Engineer: The binder covers a surface of putative 4-hydroxy-4-methyl-2-oxoglutarate aldolase formed mainly by helices near the two ends of its chain, rich in alanine and proline.

The target sequence is: MSAPAERTRAELLERLQRVDLPTLGHHLEQGFVSPAIRRLGQPRRMAGTAATLALDTPDATAVNRALVALRPGEVLVVDMGGDHRHAAIGAVTAAAARARGATGILVDGVVTDVDALMDMSSGMPVHARGTSCLTTKRLDGRGGRHQVPVDIGGVRVAPGDIVLGDANGVIALPPASLAAVVHQAEVSDAAEPGLIQRIRAGEDLRTLLHLG

The starting design, a 64-residue minibinder, is: MSEYMKKQIKKGYKLLAEYFLEAKKDPDVTEEDVEFLLDIYNIFIQAIKRGNDAQIISLAKYLS

Analyst: All the structures and effects on binding here are computed, not measured.

Engineer: Take A54G/L59H, in binder helix 3. A54 grazes the target's Q184, and L59 rests on its A180.

Analyst: This mutant badly underperforms the starting design in silico, with no reliable placement on the target. Glycine may loosen the helix, and polar histidine may suit an alanine surface poorly, but their effects can't be separated.

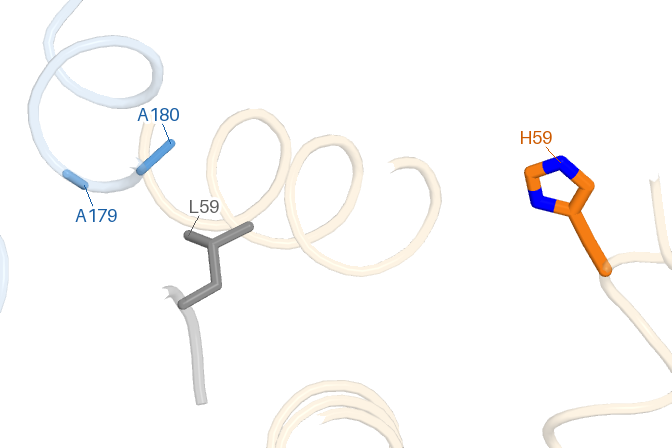
L59H overlaid on the earlier pose, with the old side chain gray, the new one orange, and target A179 and A180 blue. Dashes in these pictures mark polar contacts in a single prediction; the text follows the consensus of the predictions, so the two can differ.

Engineer: What about E32Y/I40L, in helix 2? E32 forms a salt bridge with target R9, and I40 touches target A176.

Analyst: It outperforms the starting design in silico, so both changes carry forward. Y32 lies against target R9, G160 and P175 and hydrogen-bonds to the G160 backbone, while L40 stays on A176. The ring's broader coverage may help, but so may leucine's shape.

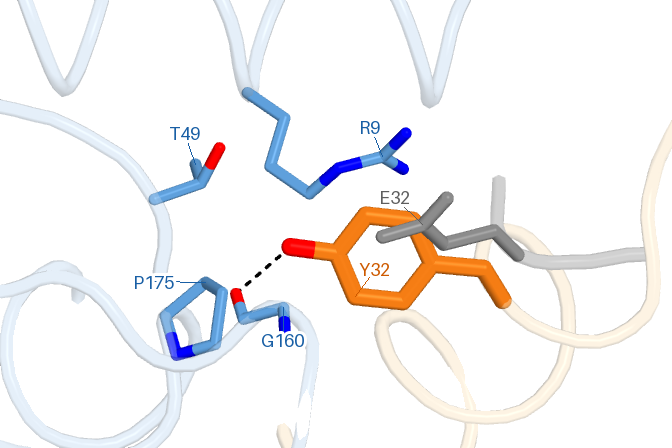
E32Y with target R9, T49, G160 and P175.

Engineer: And Q55V? That helix 3 glutamine sits against target A180.

Analyst: It outperforms the best design so far in silico and is kept. Valine only brushes target A180 and Q184, so added contact doesn't explain the gain. A nonpolar side chain may simply be a better neighbour for alanine.

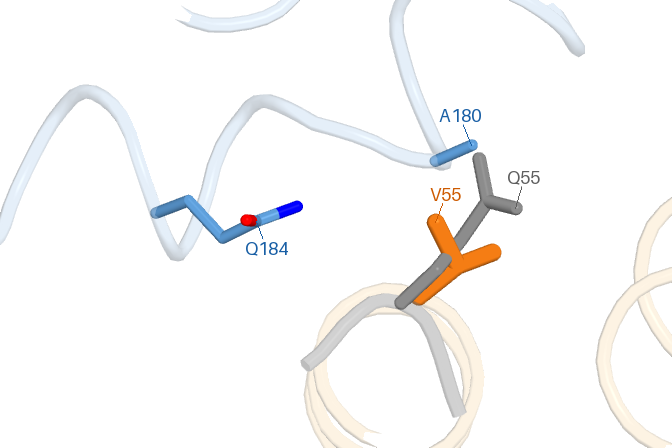
Q55V with target A180 and Q184.

Engineer: In helix 2, L37 contacts target A5. How does L37M fare?

Analyst: In silico, it underperforms by a wide margin. Methionine leaves A5 and merely skims target P4, and binder Y62 loses a hydrogen bond to target T8. Branched leucine probably seats this helix better than flexible methionine does.

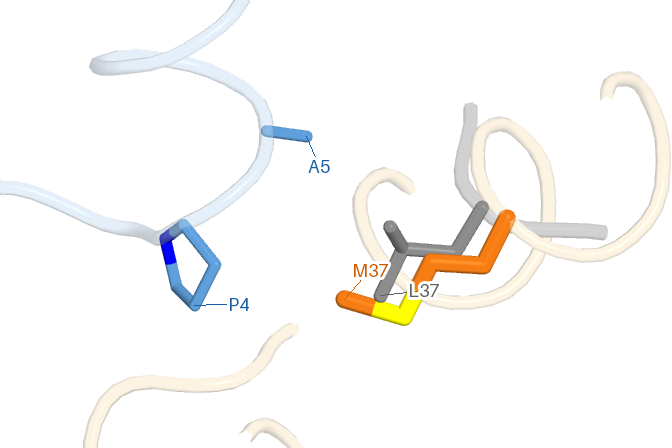
L37M beside target P4 and A5.

Engineer: Consider Y32E/V55I. Y32 covers target R9, G160 and P175, while V55 lightly meets target A180 and Q184.

Analyst: The mutant is about level in silico, so Y32 and V55 stay. Glutamate hardly reaches R9, whereas isoleucine settles onto A180. A loss and a gain may cancel, or neither change may matter much.

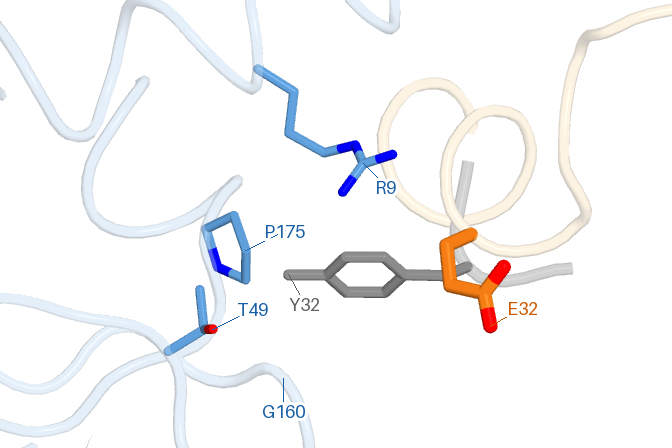
Y32E with target R9, T49, G160 and P175.

Engineer: What of Y19N/L40V? Y19, in helix 1, lies over target P4, A5 and T8, and L40 meets target A176.

Analyst: It underperforms heavily in silico. N19 just grazes P4 and T8, while V40 still meets A176. Losing the ring's cover over the target's N-terminal helix is a plausible cause, though the smaller valine could contribute.

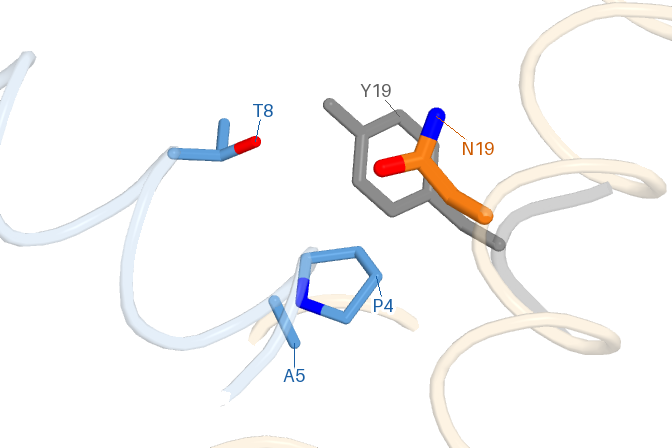
Y19N against target P4, A5 and T8.

Engineer: Y62, in helix 3, hydrogen-bonds to target T8 and contacts T8, L12 and A179. What does Y62V do?

Analyst: It outperforms the best design so far in silico and replaces it. Valine retains only the A179 contact, but binder Y19 now hydrogen-bonds to T8, and binder D33 to the backbone of target E6. Binder Y32 trades target R9, P175 and its hydrogen bond for contact with P159. Removing bulk may let the whole binder settle differently.

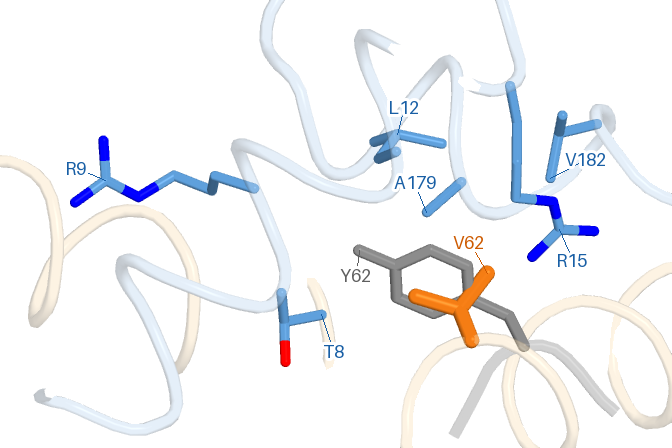
Y62V among target T8, R9, L12, R15, A179 and V182.

Engineer: E22D shortens a helix 1 side chain that touches target P4. What happens?

Analyst: Performance is essentially unchanged in silico, and E22 stays. Aspartate also touches P4, so the extra length seems unimportant.

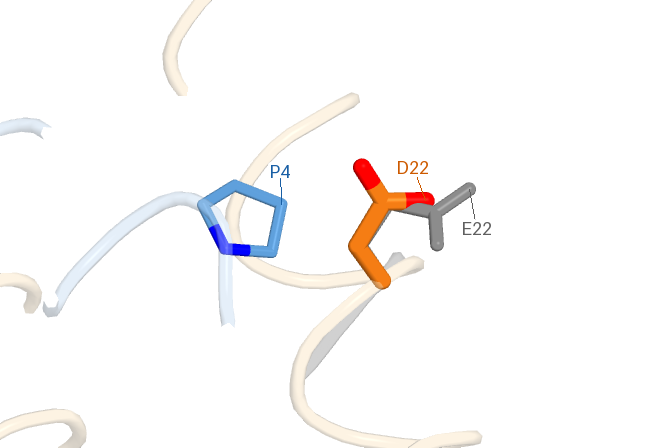
E22D beside target P4.

Engineer: How about L59Y/K61N, in helix 3? L59 rests on target A179 and A180, and K61 on target H183.

Analyst: The pair greatly underperforms in silico. Those contacts survive, and hydrogen bonds appear from Y59 to the target's A176 backbone and from N61 to its R15, but binder Y19 loses target A5. The contacts don't readily explain so large a drop; perhaps the bulky ring disturbs the overall fit.

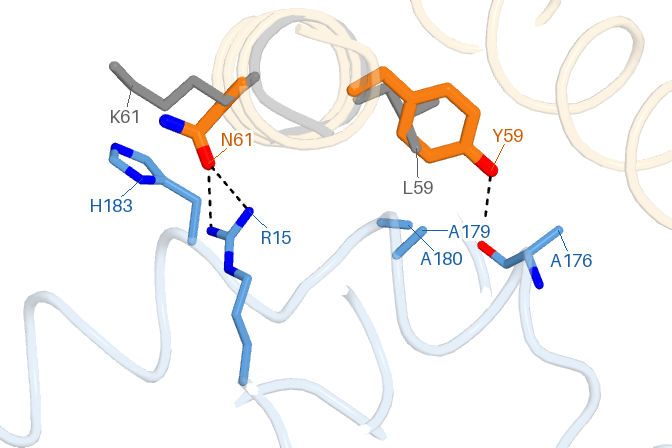
L59Y/K61N with target R15, A176, A179, A180 and H183.

Engineer: And D28Y/V62Q? D28 sits in a loop without lasting target contact, and V62 touches target A179.

Analyst: In silico, this underperforms severely. Y28 finds no steady partner. Q62 reaches target T8, L12 and A179 and hydrogen-bonds to R15 and the T8 backbone, while binder D33 loses its bond to target E6. Like tyrosine, glutamine may be too long here, although D28Y could share the blame.

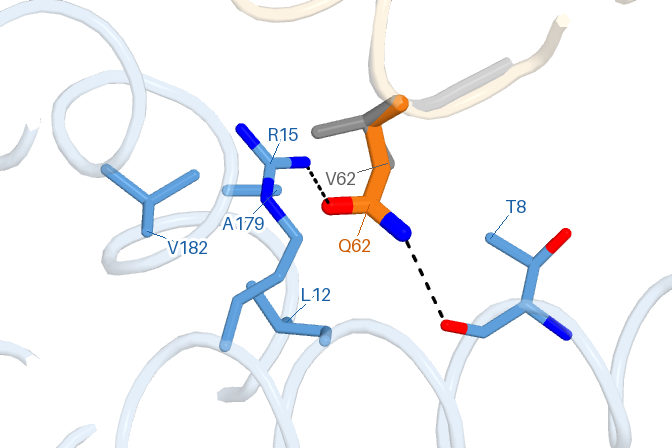
V62Q among target T8, L12, R15, A179 and V182.

Engineer: F36, in helix 2, contacts target A5, T8, R9, P175 and A176. What comes of F36V?

Analyst: It underperforms drastically in silico, and no dependable complex emerges. Phenylalanine bridges the target's N-terminal and C-terminal helices, a span valine is probably too short to cover.

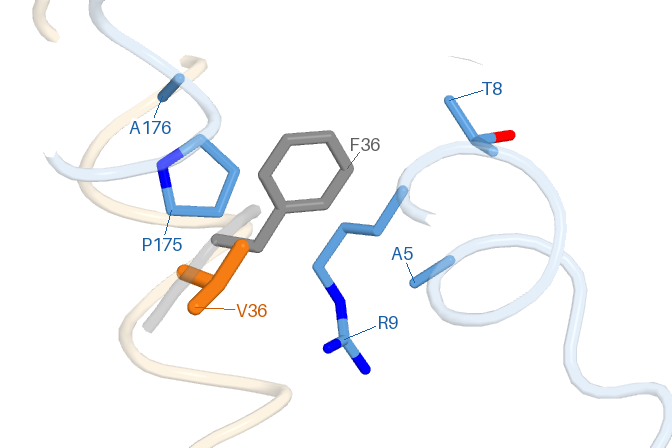
F36V overlaid on the earlier pose, with target A5, T8, R9, P175 and A176.

Engineer: What about L59F alone, replacing the leucine on target A179 and A180?

Analyst: That mutant underperforms by far in silico, and its position on the target is uncertain. Phenylalanine is hydrophobic too, so shape is the likely problem: a rigid ring may not fit against these alanines, consistent with the histidine and tyrosine mutants.

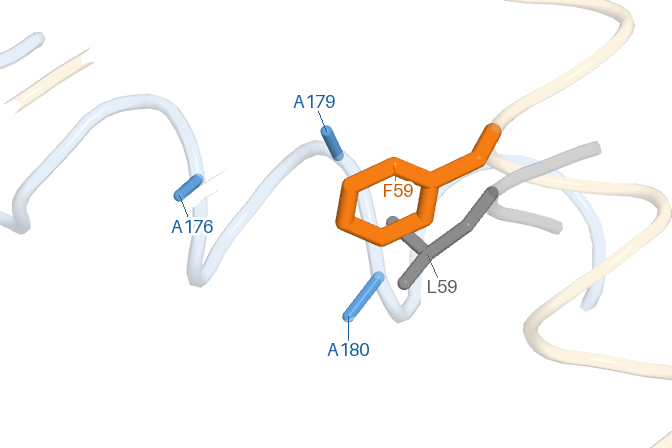
L59F with target A176, A179 and A180.

Engineer: D39, in helix 2, only skims target P174 and A176. How does D39Y do?

Analyst: It strongly underperforms in silico, leaving no trustworthy pose. Such light contacts don't explain that, though there may be too little room for a ring.

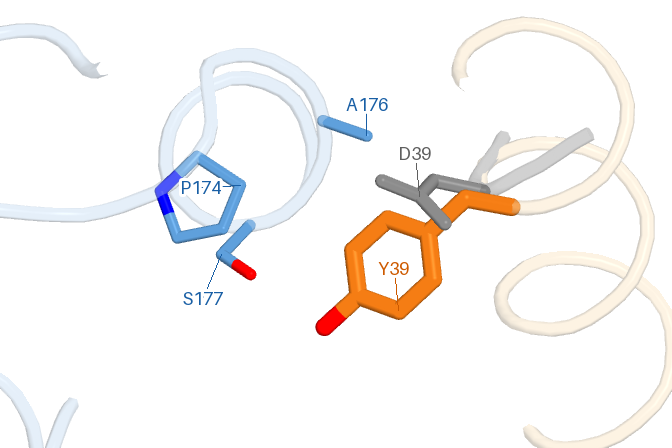
D39Y overlaid on the earlier pose, with target P174, A176 and S177.

Engineer: And K61R, where the lysine lies along target H183?

Analyst: It roughly ties with the best design so far in silico, so K61 remains. Arginine keeps the contact and adds a hydrogen bond to H183, which may gain little if water competes for it.

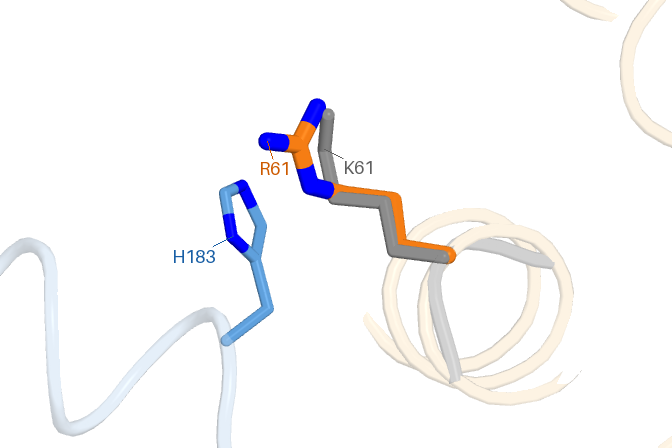
K61R beside target H183.

Engineer: Take F36D/S58D. F36 bridges the target helices, and S58, in helix 3, hydrogen-bonds to the target backbone at A179, A180, V182 and H183.

Analyst: It underperforms sharply in silico and cannot be placed with confidence. Either change could suffice: one puts charge on a largely nonpolar patch, and the other removes a hydroxyl that can donate to backbone carbonyls.

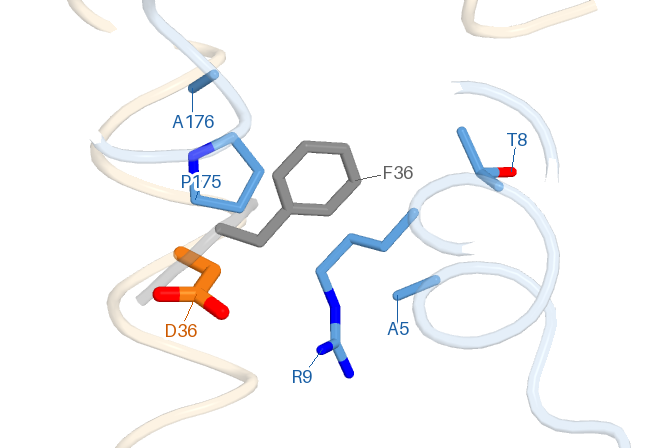
F36D overlaid on the earlier pose, with target A5, T8, R9, P175 and A176.

Engineer: Y32 now rests against the target loop at P159 and G160. What about Y32T?

Analyst: The two are comparable in silico, and Y32 is retained. Threonine gives up the loop and only brushes target R9, suggesting that the ring is dispensable in this design.

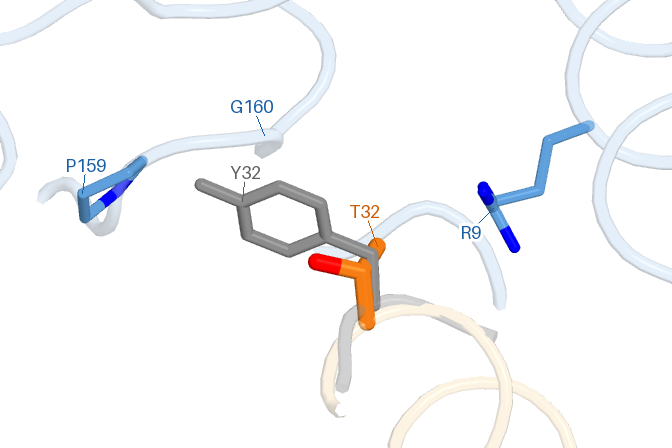
Y32T with target R9, P159 and G160.

Engineer: How about Y19I/D39F? Y19 covers target P4 and A5 and hydrogen-bonds to T8, while D39 grazes target P174 and A176.

Analyst: In silico it underperforms enormously, with no credible bound arrangement. Isoleucine lacks tyrosine's ring and hydroxyl, and phenylalanine may crowd position 39, but their shares are unknown.

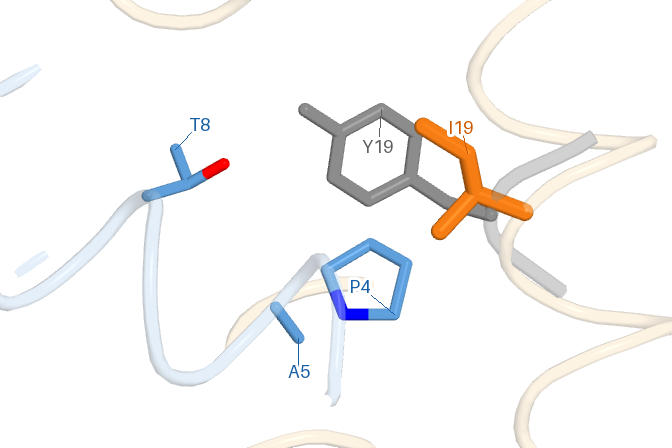
Y19I overlaid on the earlier pose, with target P4, A5 and T8.

Engineer: Which design is best overall?

Analyst: The one carrying E32Y/I40L/Q55V/Y62V, which far outperforms the starting design in silico and has a confidently predicted interface.

Its sequence is: MSEYMKKQIKKGYKLLAEYFLEAKKDPDVTEYDVEFLLDLYNIFIQAIKRGNDAVIISLAKVLS

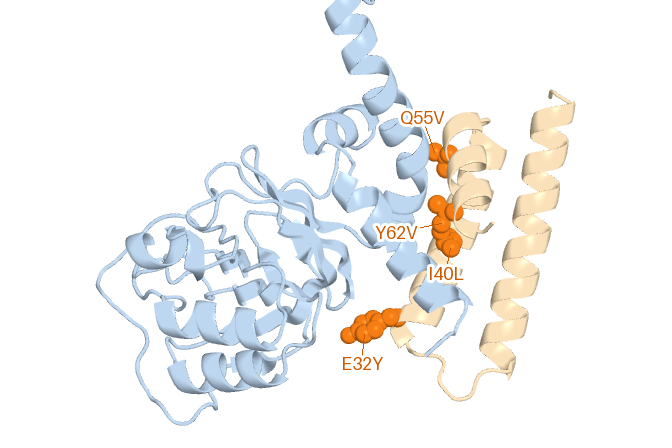
The final complex, target pale blue and binder pale orange, with the E32Y/I40L/Q55V/Y62V side chains as orange spheres.

Engineer: So what does this target want from a binder?

Analyst: The predictions favor closely fitted hydrophobic side chains: binder F36 bridging the target helices, L37 on target A5, and L59 on target A179 and A180, with compact valines at 55 and 62. They also appear to favor binder Y19 over target P4, A5 and T8, and the small hydroxyl of S58 against the target backbone, though that evidence comes from paired changes. Binder positions 22, 32 and 61 are more tolerant. The predictions argue against shrinking F36, methionine at 37, rings at 39 or 59, and long side chains at 62, even where a bulkier residue offers extra hydrogen bonds.